Designing a minibinder against a VapC ribonuclease

A tryptophan, with its broad, flat ring, sits on a helix of our target among acidic side chains. The target is a VapC toxin family PIN domain ribonuclease from the Bacteroidota/Chlorobiota group, and the binder is a helical protein of 78 residues. Every structure here is computed, and every verdict on binding is inferred from those structures, with nothing measured.

The target sequence: MEEPMRRGFDTGYFVKYATGELSELHRQALRDLAVEDRRGVANGLVIYELKKLGYRGVLDMEDAEWLAEIVGDACEVDRYLSDSFLDEAARLSHGNDLSMADAMMLATALRHDADELYTTDHDLLAYEGPIEVVLV

The starting binder: SDEEIIRRKQRIIAAKERQVAVLEAEVAANEAEIRAGPGGATRERLEQIVRETKGQILSLKFDIYELFFEILRIRRAM

That tryptophan is the target's Trp66. The binder's second helix runs past it and across a site that also includes the target's Tyr17, Arg31 and Ile70.

How would you rate the binder swap Phe68Lys for affinity: positive, negative or null? Positive, the prediction says. Phenylalanine rests against the target's Trp66, and so does lysine. Its carbon chain can lie along the ring, while its charge may suit the acidic surroundings, although no salt bridge appears. We carry Lys68 forward.

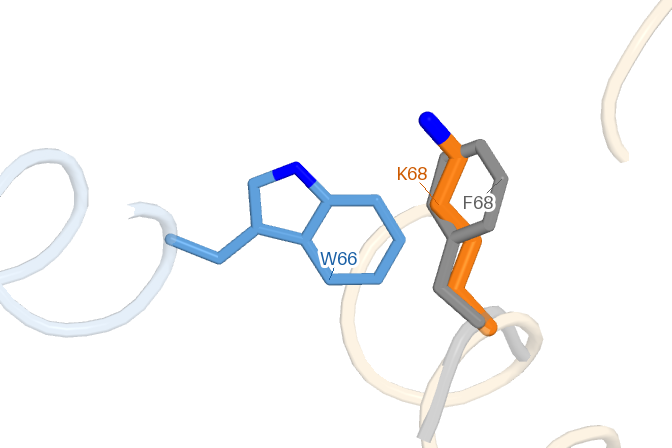
Phe68Lys beside the target's Trp66, with the old side chain gray, the new one orange and target residues blue. In every panel, a dashed line is a polar contact in that particular model; the text counts only contacts that most of the models share.

Is Leu58Glu deleterious to binding? Yes, severely so in the prediction. Leucine nestles against the target's Ala34, Asp73 and Ala74, whereas with glutamate the binder cannot be placed reliably. A negative charge probably fits badly between small nonpolar side chains and another acid. Leu58 stays.

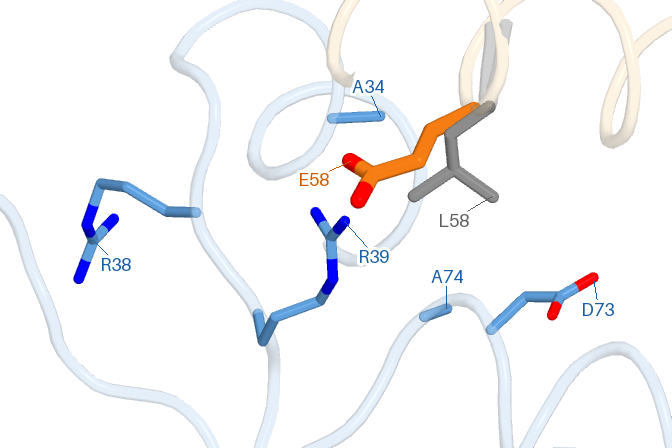
Leu58Glu, overlaid on the earlier design's pose, with the target's Ala34, Asp73 and Ala74.

With Lys68Phe and Arg73Lys together, does the binder become less sticky toward the target? Yes, it is predicted to be less sticky. The restored phenylalanine finds no lasting contact, where lysine lay against the target's Trp66. Arg73 hydrogen-bonds to the target's Ala18 backbone and leans on Thr19, but the shorter lysine only grazes Thr19. Undoing the earlier gain could explain the decline, so the cost of Arg73Lys itself is uncertain. We keep neither.

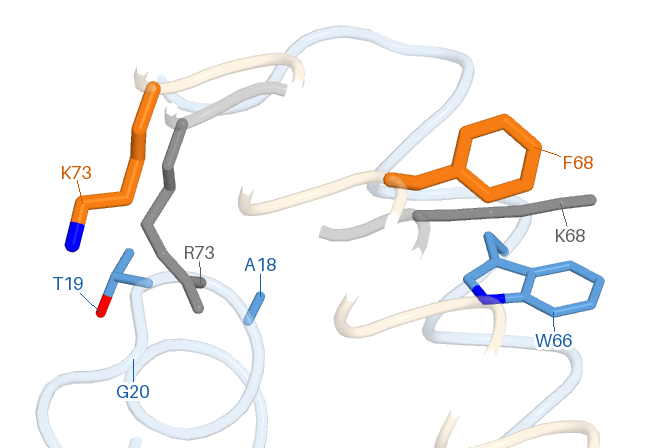
Lys68Phe and Arg73Lys with the target's Ala18, Thr19 and Trp66.

Would you call Arg51Asn positive, negative or null for affinity? Null, as modelled. Arginine reaches Asp37 in a target loop, and asparagine hardly brushes it. This contact at the end of the interface seems to contribute little. With nothing gained, Arg51 remains.

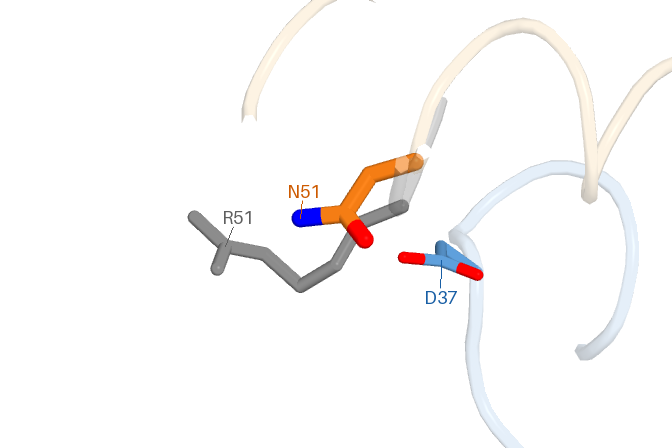
Arg51Asn with the target's Asp37.

Does Phe69Gln harm binding? Yes, it is computed to be deleterious. The ring sits among the target's Tyr17, Ala18, Asp63, Trp66 and Leu67. Glutamine still touches Ala18 and hydrogen-bonds to the target's Asp63, but that bond apparently cannot repay the lost hydrophobic packing. Phe69 stays.

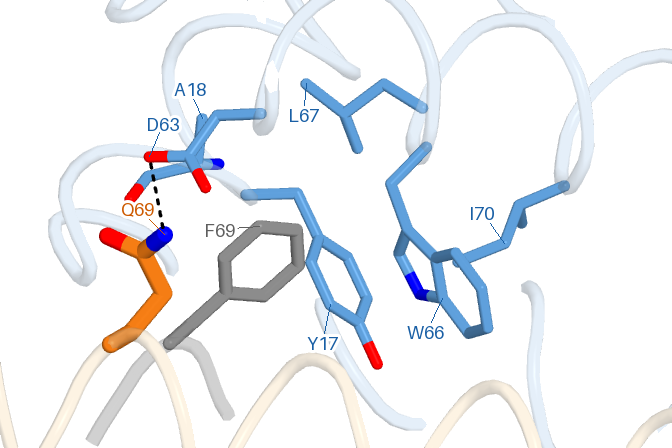
Phe69Gln with the target's Tyr17, Ala18, Asp63, Trp66 and Leu67.

Is the Phe62Leu variant less sticky? No, it is predicted to be about equally sticky. Leucine keeps the ring's contacts with the target's Tyr17, Leu30, Arg31 and Ile70, giving up Ala74. Other contacts shuffle: the binder's Leu58, for instance, trades the target's Asp73 for Leu33, and the binder's Lys68 leaves the tryptophan. A smaller hydrophobic group apparently serves here, but we keep Phe62.

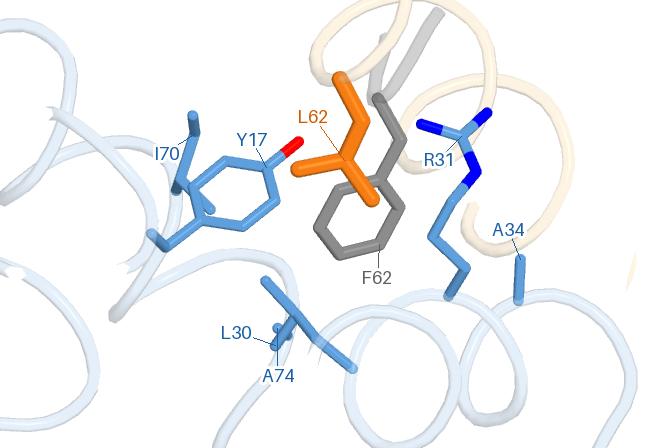
Phe62Leu with the target's Tyr17, Leu30, Arg31, Ile70 and Ala74.

How would you rate Glu66Arg together with Lys68Ala? Strongly negative for predicted affinity. The binder's Glu66 hydrogen-bonds to the target's Tyr17 and forms salt bridges with its Arg27 and Arg31, while Lys68 lies on the tryptophan. The variant settles into no dependable arrangement. An arginine facing two arginines is the likely trouble, though shortening residue 68 may share the blame. Both swaps are dropped.

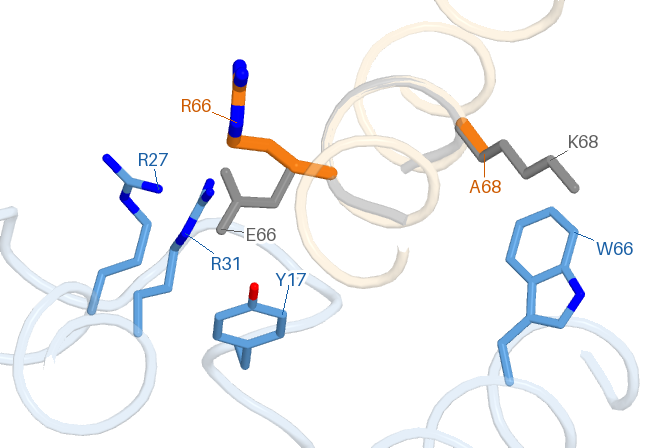
Glu66Arg and Lys68Ala, overlaid on the earlier design's pose, with the target's Tyr17, Arg27, Arg31 and Trp66.

Is the pair Asp2Ser and Lys68Leu deleterious? No; it is modelled as advantageous. Residue 2, on the binder's first helix, has no lasting contact with the target before or after. Leucine takes over from lysine against the target's Trp66, and its nonpolar end may fit the ring better. We cannot divide the credit, since the swaps arrive together. Both enter the best design so far.

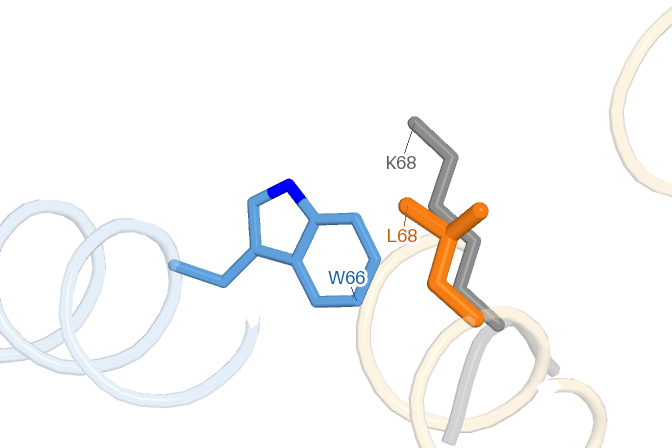
Lys68Leu with the target's Trp66.

With Asp63Gln, does the binder become less sticky? Yes, far less, by prediction. The binder's Asp63 forms a salt bridge with the target's Arg31, and with neutral glutamine the complex has no trustworthy geometry. That arginine seems to need a negative partner here, even with the binder's Glu66 nearby. We retain the aspartate.

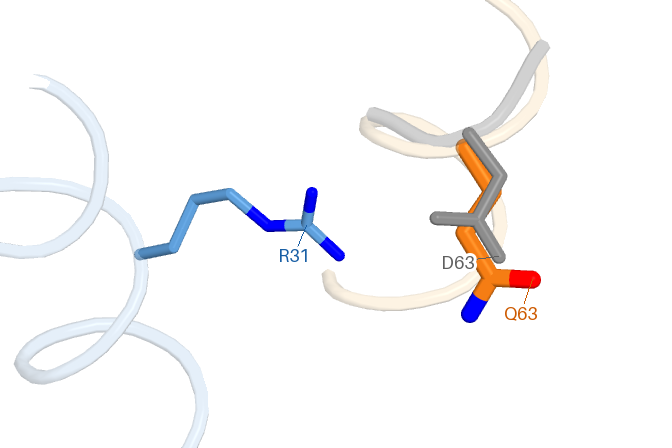
Asp63Gln with the target's Arg31.

Is Phe69Val positive, negative or null for affinity? Negative, and by a wide computed margin. Phenylalanine spans the target's Tyr17, Ala18, Asp63, Trp66, Leu67 and Ile70, while valine reaches only Ala18. The binder shifts, so that its Lys61 gains a salt bridge to the target's Glu69 and its Tyr65 loses a hydrogen bond to the same residue. Valine is probably too short to fill the space, and we discard it.

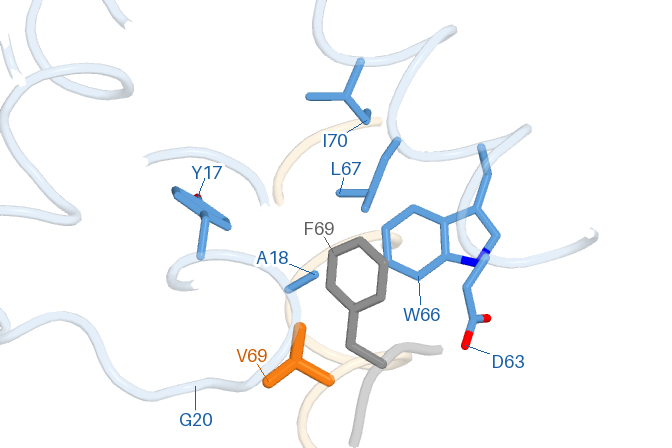
Phe69Val with the target's Tyr17, Ala18, Trp66, Leu67 and Ile70.

Is Leu72Gln deleterious to binding? No; it brings a large predicted advantage. Leucine simply rests on the target's Trp66. Glutamine does the same and adds a hydrogen bond to the target's Glu62, so a polar tip seems to suit this border between ring and acids. The gain comes although the binder's Ser59 loses its backbone hydrogen bond to the target's Arg31, and the binder's Phe62 parts from the target's Tyr17. We carry Gln72 forward.

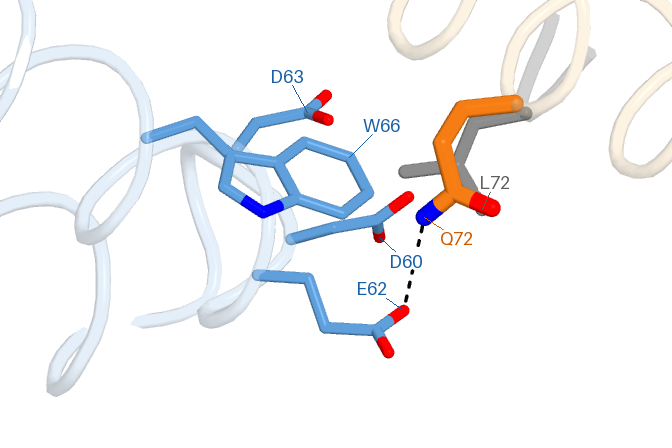
Leu72Gln with the target's Asp60, Glu62, Asp63 and Trp66.

Does Leu68Val make the binder less sticky? Yes, less sticky than the best design so far, as modelled. Valine, like leucine, touches the target's Trp66, but the binder's Gln72 comes off that ring. The binder's Tyr65 also loses its hydrogen bond to the target's Glu69, and Leu58 leaves the target's Ala74. The shorter side chain may seat the helix less well. Leu68 stays.

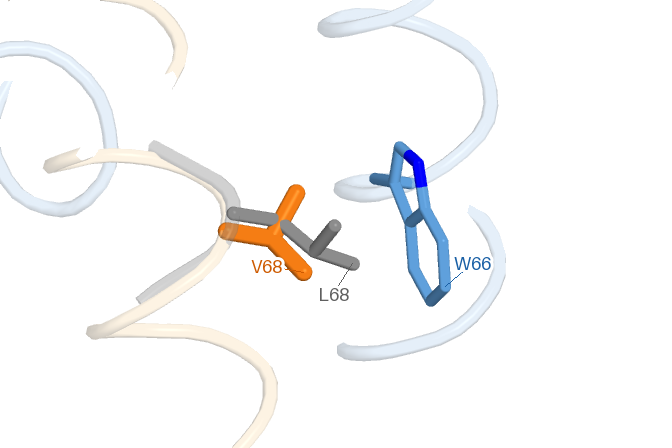
Leu68Val with the target's Trp66.

And how would you rate Leu68Ile? Negative, the computation suggests. Isoleucine keeps the contact with the target's Trp66, yet the binder's Gln72 again loses its own. Isoleucine and leucine are the same size, so shape is the likelier cause: like valine, isoleucine branches next to the backbone, which is less comfortable in a helix. We keep leucine.

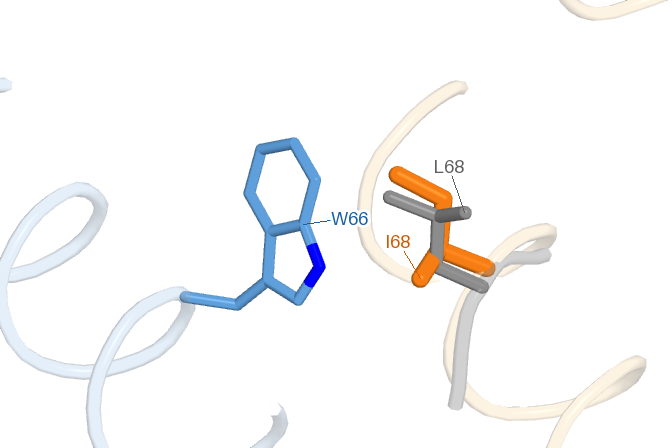
Leu68Ile with the target's Trp66.

Are Leu68Met and Gln72Lys together deleterious? Yes, binding is expected to weaken. Both positions still touch the target's Trp66, and lysine replaces glutamine's hydrogen bond with salt bridges to the target's Asp60, Glu62 and Asp63. The binder's Ser59 and Phe62 even recover their lost contacts. These contacts do not explain the decline, and we cannot say which swap causes it. Neither is kept.

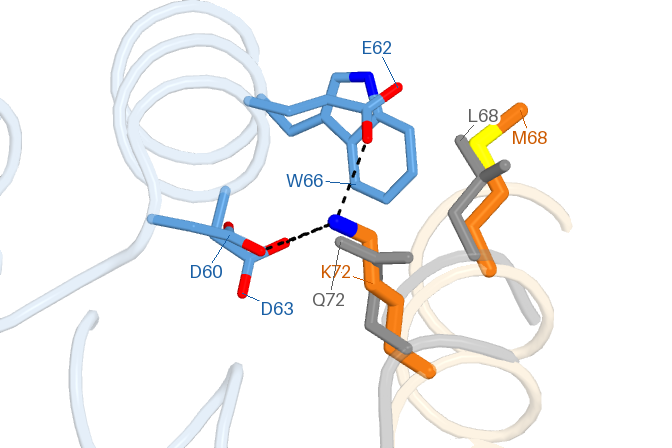
Leu68Met and Gln72Lys with the target's Asp60, Glu62, Asp63 and Trp66.

With Gly55Trp and Ser59Glu, does the binder become less sticky? Yes, less sticky in the prediction. Glycine only skims the target's Ala34, whereas tryptophan lies against Ala34 and Val35. Serine grazes the target's Arg31 and Ala34, whereas glutamate makes a salt bridge and a backbone hydrogen bond with Arg31. The binder's Leu58 does lose the target's Ala74, perhaps through crowding, but the contacts give no clear explanation. We set both swaps aside.

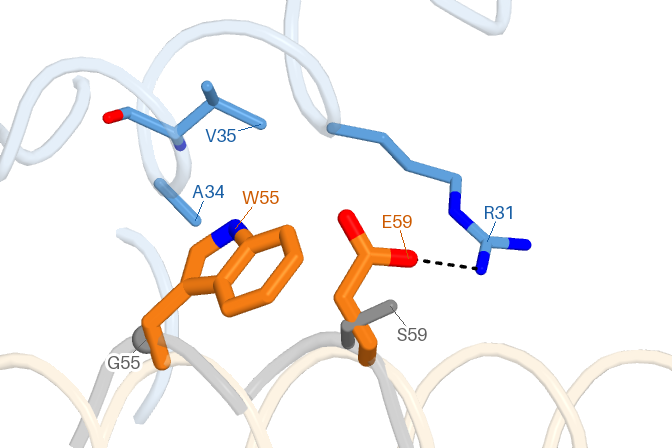
Gly55Trp and Ser59Glu with the target's Arg31, Ala34 and Val35.

Would you rate Phe69Asp positive, negative or null? Sharply negative for modelled affinity. The ring fills the patch around the target's Tyr17, Trp66, Leu67 and Ile70, and with aspartate no convincing complex emerges. A small acid probably leaves that patch uncovered while repelling the target's Asp63. Phe69 remains.

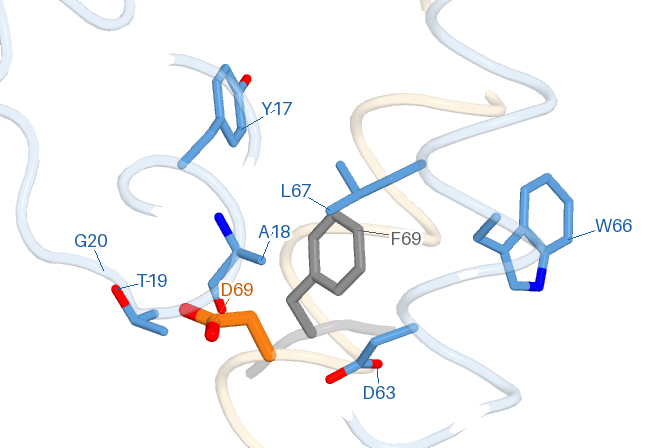
Phe69Asp with the target's Tyr17, Ala18, Asp63, Trp66 and Leu67.

The best design overall therefore differs from the start by Asp2Ser, Phe68Leu and Leu72Gln. It is predicted to bind far better than the starting binder, and its interface is modelled with confidence.

The final binder: SSEEIIRRKQRIIAAKERQVAVLEAEVAANEAEIRAGPGGATRERLEQIVRETKGQILSLKFDIYELLFEIQRIRRAM

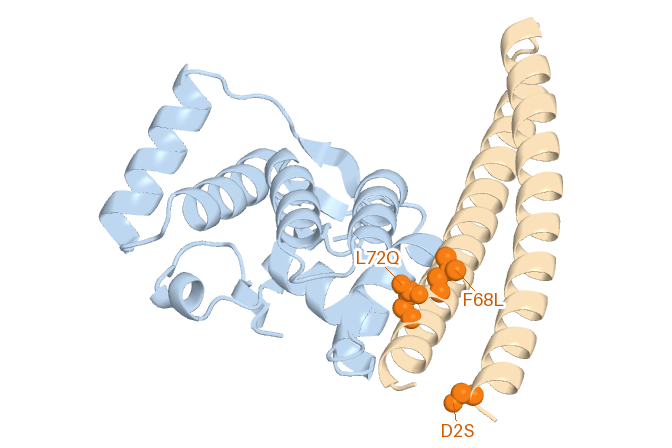
The final complex, with the target pale blue, the binder pale orange and the side chains that differ from the start as orange spheres.

So what does this target want from a binder? The predictions favor a helix with a hydrophobic stripe. At binder position 69 they favor phenylalanine over glutamine, valine and aspartate. Position 58 does well with leucine, and position 62 accepts either phenylalanine or leucine. Beside the stripe they favor acids at binder positions 63 and 66, facing the target's Arg31 and Arg27, though only the acid at 63 is tested alone. At the target's Trp66 they favor leucine at binder position 68 and glutamine at 72, which can touch the ring while hydrogen-bonding to the target's Glu62.

The predictions advise against an acid at binder position 58, a small or polar side chain at 69, branching next to the backbone at 68, and removing the negative charges opposite the target's arginines. They also caution against chasing contacts for their own sake, since variants with extra salt bridges can still be predicted to bind less well.